Interviewer: What is the target, and where does the antibody meet it?

Designer: It is an archaeal transcriptional regulator of the AsnC family. The site runs from a helix through an acidic loop onto neighbouring strands. All structures and outcomes here are computed rather than measured, so real binding may differ.

Interviewer: The target sequence is: MAKISAFLLIQTEVGSERNVYGRLSQIEEVDFLYELFGEWDIIAKVDVESVEALDGFISDNVRTINGVKLTSTVIISR

The starting antibody Fv, with each chain numbered sequentially, is: VH: EVQLVESGGGLVKPGGSLKLSCAASGFTFSNYSMSWVRQTPEKRLEWVAMIKARGKKTYYPDSVKGRFTISRDNAKNTLYLQMSSLRSEDTAMYYCARTDEFNPLAYWGQGTLVTVSA VL: DIQMTQSPASQSASLGESVTITCLASQTVDLALAWYQQKPGKSPQLLIYAIDLLADGVPSRFSGSGSGTKFSFKISSLQAEDFVSYYCQQGFSRPWTFGGGTKLEIK

What happens with VH p.Gly55Arg and VH p.Asn103Arg?

Designer: This mutant is predicted to bind worse than the parent, meaning the best design so far. VH Gly55 and Asn103 only brush target Glu28 and Ser25, respectively. The mutant adopts a different pose, with VH Arg103 grazing target Phe37 and VH Arg55 near target Lys69, where like charges may repel.

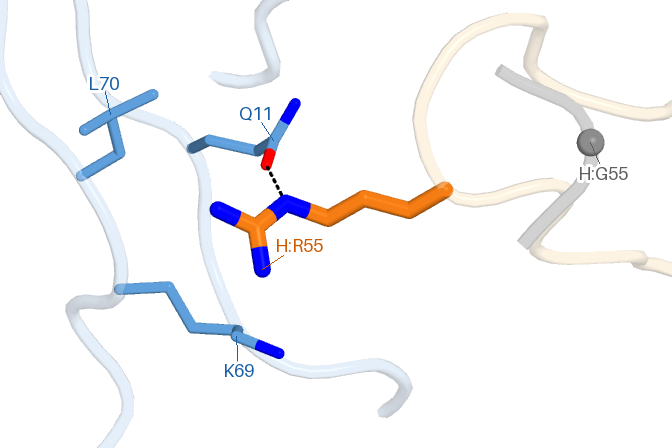
VH p.Gly55Arg near target Gln11, Lys69 and Leu70, with the parent laid onto the new pose (old side chain gray, new orange, target blue). These views use one predicted model apiece and draw its polar contacts as dashes; the description keeps to bonds found in a majority of the models.

Interviewer: What about VH p.Asn103Ser with VL p.Phe92Leu?

Designer: It is far inferior by the score and cannot be placed reliably on the target. In the parent, VL Phe92 rests against target Tyr34. Leucine may be a poor substitute for that ring, though the change beside target Ser25 could also matter.

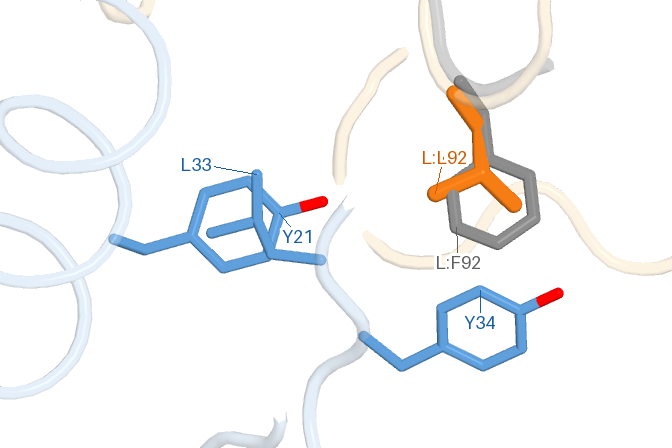
VL p.Phe92Leu, laid onto the parent's pose, beside target Tyr21, Leu33 and Tyr34.

Interviewer: And VH p.Phe102Leu with VL p.Asp52Leu?

Designer: Predicted binding is far worse, with no dependable pose. VH Phe102, in CDR-H3, lies against target Arg18, Tyr21 and Gly22, while VL Asp52 forms a salt bridge to that arginine. Removing both a flat ring and a complementary charge probably undermines recognition of the helix.

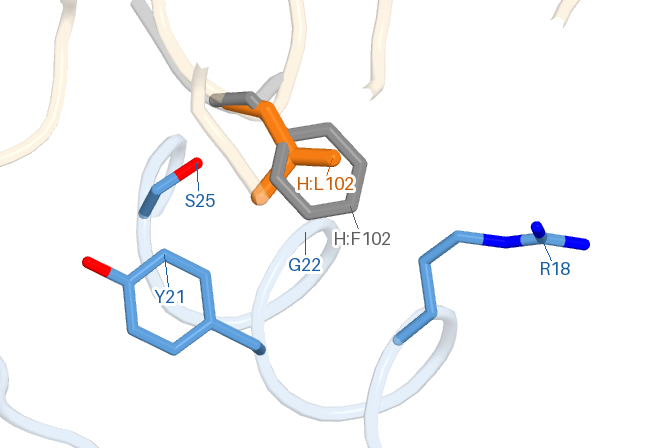
VH p.Phe102Leu with target Arg18, Tyr21, Gly22 and Ser25.

Interviewer: How do VH p.Lys52Ser and VH p.Lys56Arg fare?

Designer: By the score they are far inferior, and the pose is uncertain. Both lysines lie against target Glu28, and VH Lys52 hydrogen-bonds to the backbone of target Ile27 and Val30. Serine is probably too short to reach those atoms, but its effect cannot be separated from the arginine's.

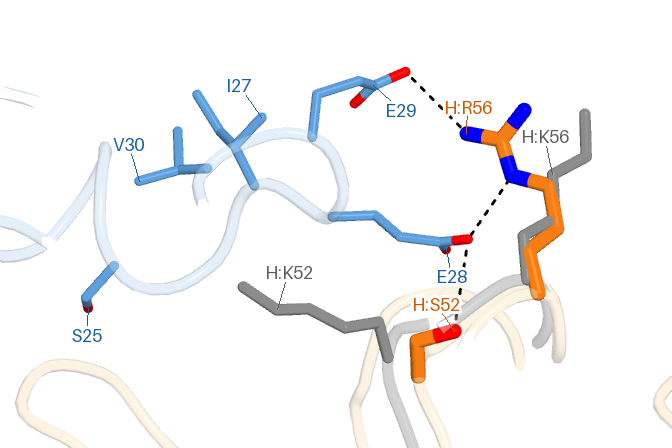
VH p.Lys52Ser and p.Lys56Arg by target Ile27, Glu28, Glu29 and Val30.

Interviewer: What comes of VH p.Ala53Leu with VL p.Ala32Met?

Designer: This mutant is predicted to bind better and becomes the parent. VL Ala32 has no steady contact, whereas the longer methionine reaches target Tyr21 and Leu33, plausibly filling a hydrophobic gap. VH Leu53 keeps alanine's backbone hydrogen bond to target Glu28. Nearby, VH Lys52 switches a bond from target Ile27 to Glu28, and VH Lys57 loses its bonds to that loop. Either mutation could contribute to the gain.

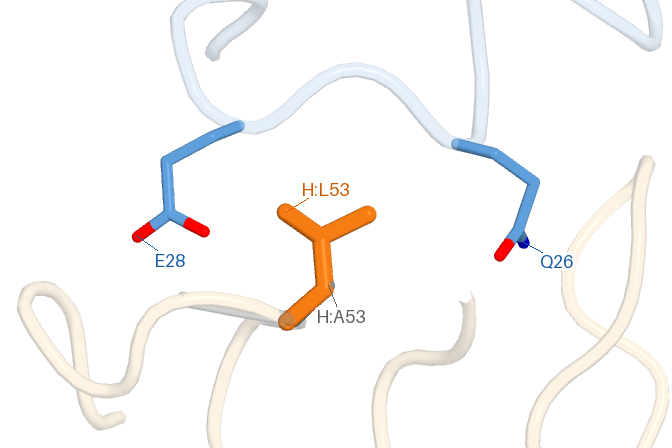
VH p.Ala53Leu beside target Gln26 and Glu28.

Interviewer: What about VL p.Asp30Lys and VL p.Leu31Phe?

Designer: The pair is inferior by the score. VL Lys30 removes a like-charge pairing with target Glu35, but gives up aspartate's hydrogen bonds to target Tyr21 and the Glu35 backbone. VL Phe31 touches the same residues as leucine, while VH Phe102 loses its contacts with target Tyr21 and Ser25. These losses seem to outweigh the better charge match.

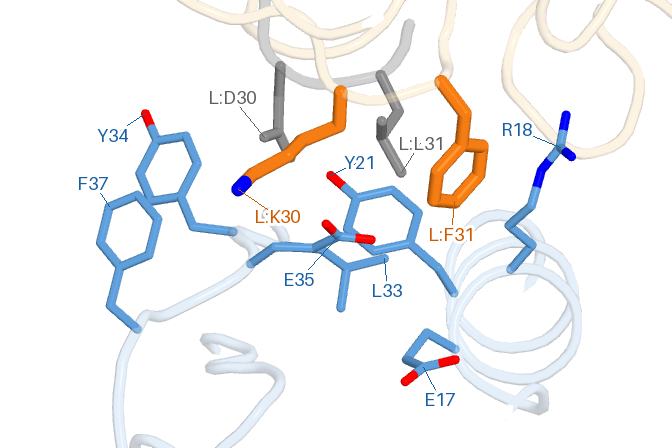
VL p.Asp30Lys and p.Leu31Phe among target Arg18, Tyr21, Tyr34 and Glu35.

Interviewer: And VH p.Lys52Arg with VL p.Phe92His?

Designer: Predicted binding is about the same, so the parent stays. VH Arg52 bonds to the backbone of target Ser25, Ile27 and Val30, where lysine reaches Glu28 and Val30. VL His92 preserves the ring contact with target Tyr34 and adds a hydrogen bond to the backbone of target Leu33. The added bonds bring no net advantage.

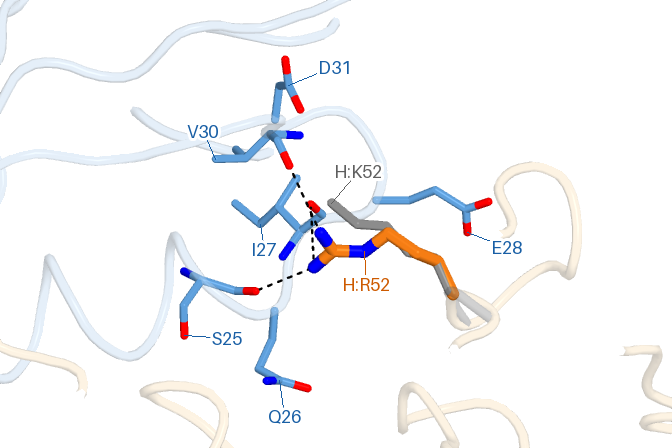
VH p.Lys52Arg with target Ser25, Ile27, Glu28 and Val30.

Interviewer: How does VH p.Asn31Leu with VH p.Phe102Ile compare?

Designer: It is expected to bind far worse, and no trustworthy pose emerges. VH Asn31 has no steady contact to lose, so suspicion falls on the isoleucine, whose branched shape may not lie against the target helix as a ring does.

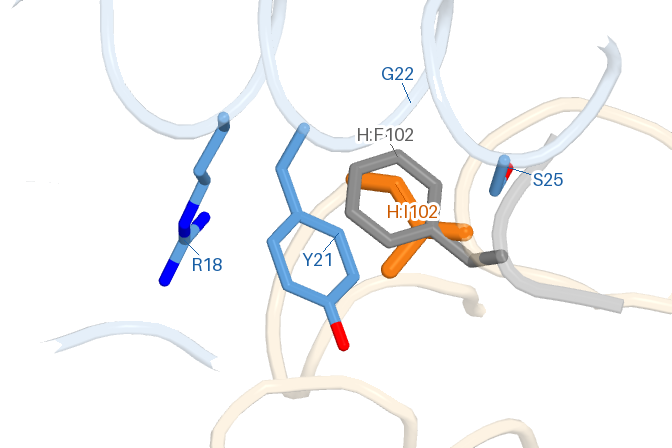
VH p.Phe102Ile near target Arg18, Tyr21, Gly22 and Ser25.

Interviewer: What of VH p.Glu101Leu with VH p.Phe102Gln?

Designer: That mutant is far inferior by the score, again without a reliable pose. The parent's VH Glu101 lies along target Gly22, Arg23 and Gln26 and forms a salt bridge with the arginine. Leucine cannot supply that charge, and glutamine replaces the neighbouring aromatic face with a flexible polar group.

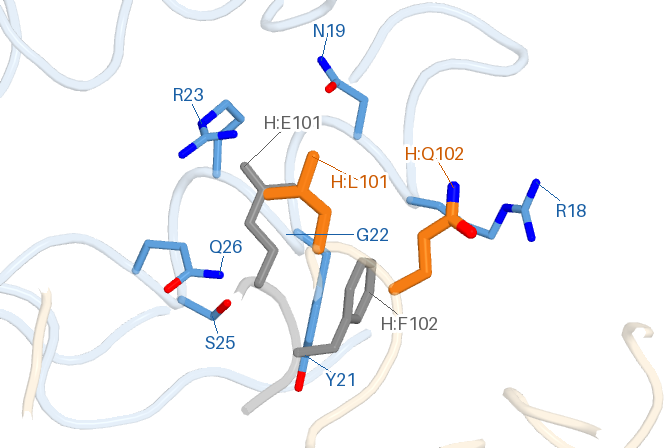
VH p.Glu101Leu and p.Phe102Gln by target Tyr21, Gly22, Arg23 and Gln26.

Interviewer: And VL p.Leu53Glu with VL p.Phe92His?

Designer: This pair is superior by the score, and both mutations carry forward. VL Leu53 only grazes target Arg18, but glutamate forms a salt bridge with it, alongside VL Asp52. VL His92 again keeps target Tyr34 and gains the Leu33 backbone bond. Since histidine also appears in a neutral pair, the salt bridge is the likelier cause, though neither mutation is tested alone.

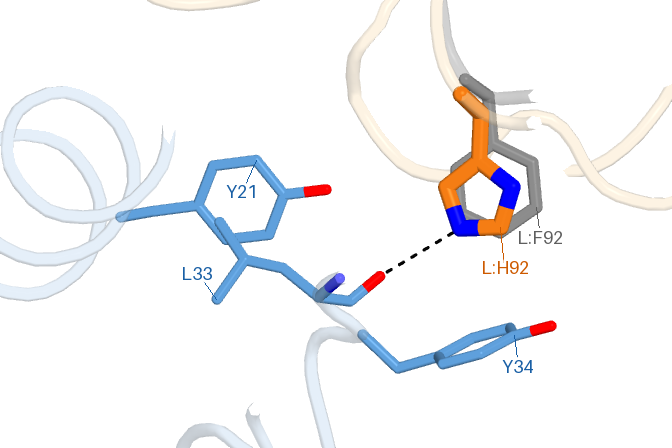
VL p.Phe92His beside target Tyr21, Leu33 and Tyr34.

Interviewer: What happens with VH p.Lys56Asn and VH p.Phe102Trp?

Designer: Binding is predicted to be far worse. Yet VH Asn56 keeps the backbone bond to target Glu28, and tryptophan keeps phenylalanine's helix contacts. VH Lys52 loses its bond to target Glu28, while VH Glu101 gains a salt bridge to target Arg23. The contacts do not explain so large a drop.

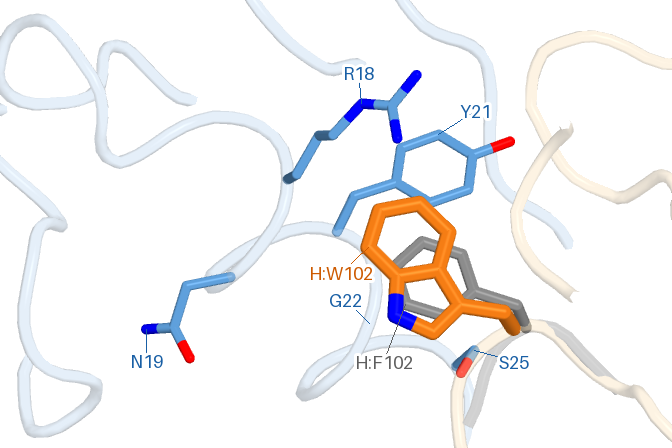
VH p.Phe102Trp with target Arg18, Tyr21, Gly22 and Ser25.

Interviewer: How about VH p.Gly55Glu with VL p.Thr28Asn?

Designer: By the score, it is inferior. VH Glu55 finds no steady partner, VL Asn28 skims target Tyr34 just as threonine does, and VH Leu53 no longer leans on target Glu28. Perhaps the CDR-H2 turn needs the backbone freedom of glycine.

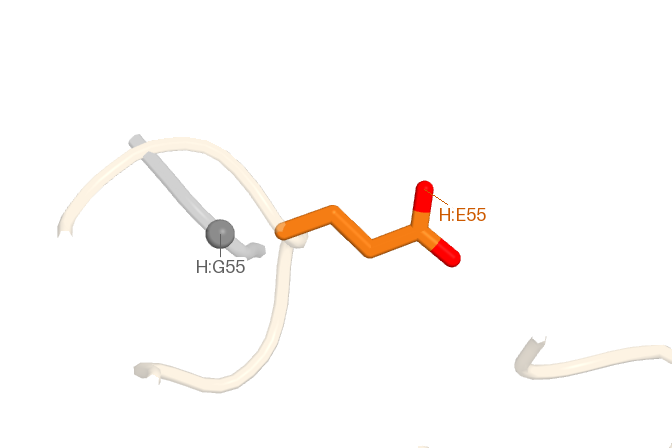
VH p.Gly55Glu, with no target residue close enough to be drawn.

Interviewer: And VH p.Glu101Ser with VL p.Glu53Val?

Designer: The mutant is predicted to bind worse. VH Ser101 gains hydrogen bonds to target Gly22 and Gln26 but loses touch with Arg23, and VH Asp100 loses its backbone bond to target Gln26. VL Val53 gives up the salt bridge to target Arg18. The new bonds apparently cannot make up for removing acids beside the helix's arginines.

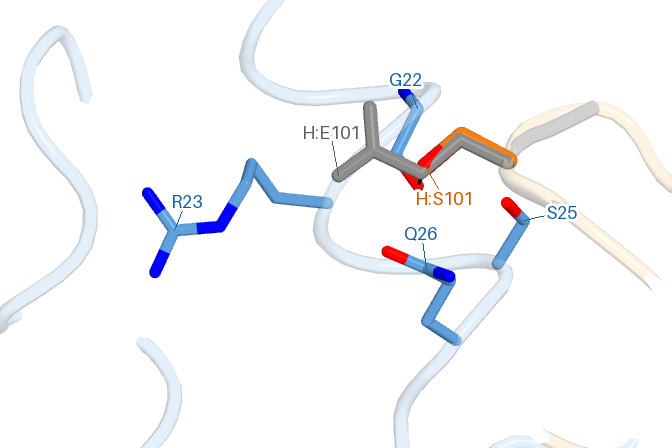
VH p.Glu101Ser near target Gly22, Arg23, Ser25 and Gln26.

Interviewer: What do VH p.Ser33Tyr and VH p.Phe102Asn do?

Designer: They leave the design far inferior by the score. VH Tyr33 turns serine's glancing contact with target Gln26 into a close one and bonds to the backbone of Gln26 and Ile27. However, VH Asn102 has no steady hold on the target, and VH Leu53 no longer rests against target Glu28. Losing the ring on the helix probably dominates.

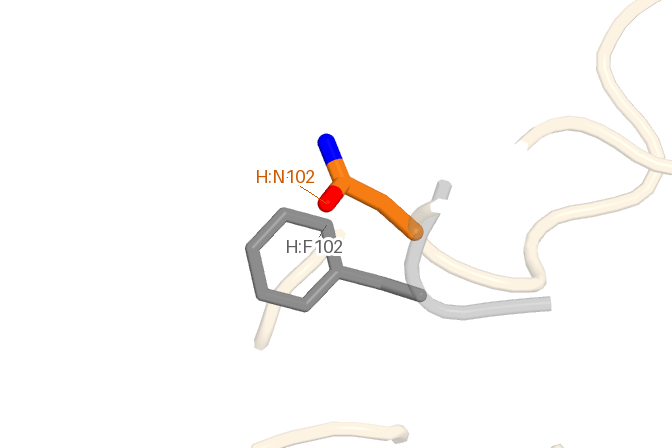
VH p.Phe102Asn, with the parent laid onto the new pose and no target residue close enough to be drawn.

Interviewer: What about VH p.Lys56Leu with VH p.Thr99Val?

Designer: It is level with the parent by the score and is not kept. VH Leu56 lies against target Glu28 in place of lysine's backbone hydrogen bond, and VH Lys52 also loses its bond to that residue. VH Val99, like threonine, only brushes target Gln26.

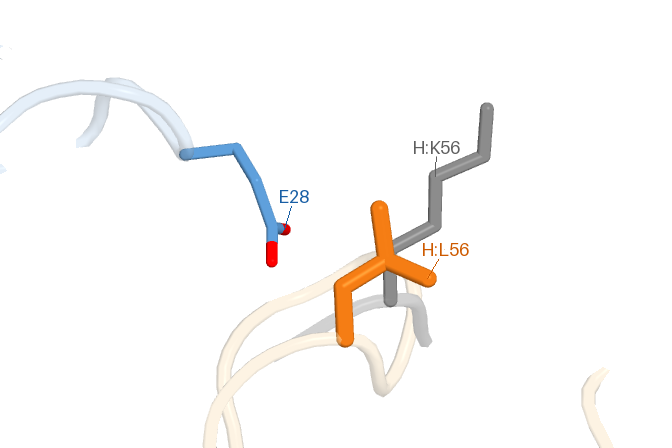
VH p.Lys56Leu beside target Glu28.

Interviewer: And VH p.Thr58Ile with VH p.Thr99Val?

Designer: Predicted binding is better, making this the parent. VH Val99 now bonds through its backbone to target Gln26, while VH position 58 has no steady contact before or after. Elsewhere, VH Tyr59 gains a hydrogen bond to target Asp31, VH Lys56 settles against target Glu28, and VL Asp30 against target Glu35. In exchange, VH Lys52 and Asp100 lose bonds to target Glu28 and Gln26, respectively, and VH Phe102 leaves target Arg18. The benefit may come indirectly, from how the loops sit.

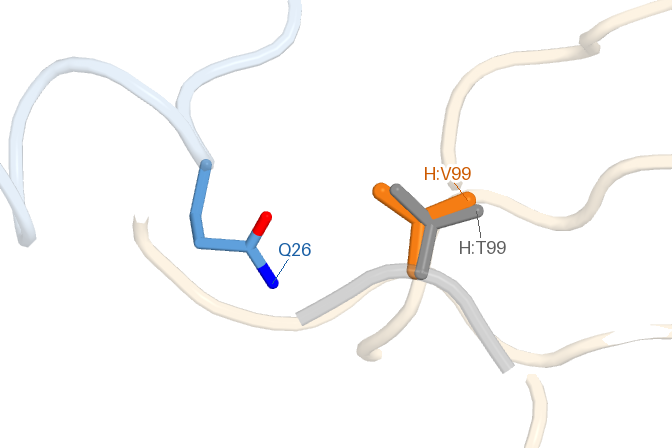
VH p.Thr99Val beside target Gln26.

Interviewer: How do VH p.Lys52Arg and VH p.Gly55Leu fare?

Designer: They are predicted to bind far worse, with no dependable pose. In the parent, VH Lys52 bonds to the backbone of target Ile27 and Val30, and VH Gly55 grazes target Glu28. The same arginine is tolerated in an earlier pair, which points to the loss of glycine as the likelier problem.

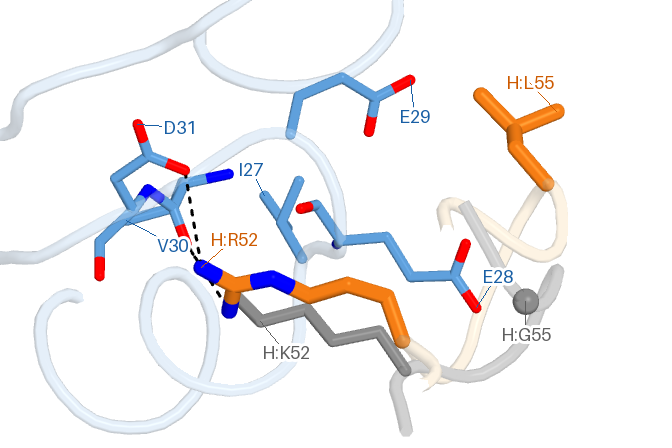
VH p.Lys52Arg and p.Gly55Leu by target Ile27, Glu28, Glu29 and Val30.

Interviewer: Which design is best overall?

Designer: The one carrying VH p.Ala53Leu, p.Thr58Ile and p.Thr99Val with VL p.Ala32Met, p.Leu53Glu and p.Phe92His. It is far superior to the start by the score, and its interface is predicted with confidence.

Its sequence is: VH: EVQLVESGGGLVKPGGSLKLSCAASGFTFSNYSMSWVRQTPEKRLEWVAMIKLRGKKIYYPDSVKGRFTISRDNAKNTLYLQMSSLRSEDTAMYYCARVDEFNPLAYWGQGTLVTVSA VL: DIQMTQSPASQSASLGESVTITCLASQTVDLMLAWYQQKPGKSPQLLIYAIDELADGVPSRFSGSGSGTKFSFKISSLQAEDFVSYYCQQGHSRPWTFGGGTKLEIK

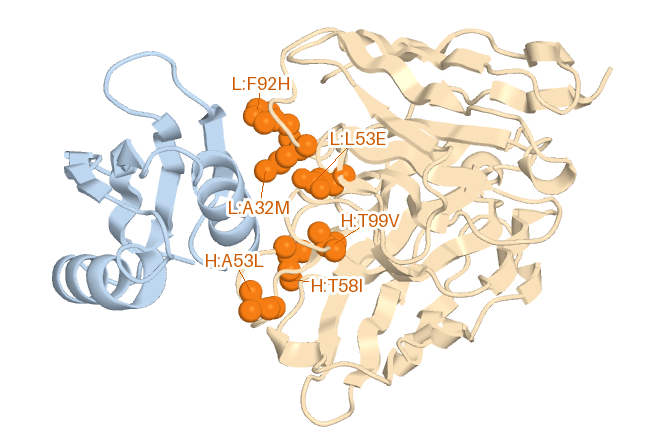
The whole final complex, with the target pale blue, the binder pale orange and side chains that differ from the start as orange spheres.

Interviewer: So what does this target want from a binder?

Designer: Because the mutations come in pairs, preferences at single positions are inferences. Along the helix, the predictions favor phenylalanine at VH 102 over target Tyr21 and Gly22, flanked by acids: VH Glu101 for target Arg23, and VL Asp52 and Glu53 for target Arg18. Hydrophobic VL Leu31 and Met32 cover target Tyr21, and VL Asp30 hydrogen-bonds to it.

Around the acidic loop and strands, they favor positive charges and hydrogen bonds to the target backbone. A long basic side chain at VH 52 reaches the loop's backbone, while VH Arg54, VH Lys57 and VL Arg94 pair with target Glu29, Asp47 and Asp31, respectively. A ring at VL 92 suits target Tyr34.

The predictions argue against replacing VH Phe102, even with another aromatic such as tryptophan, adding a side chain at VH Gly55, shortening VH Lys52, or removing the acids that face the helix.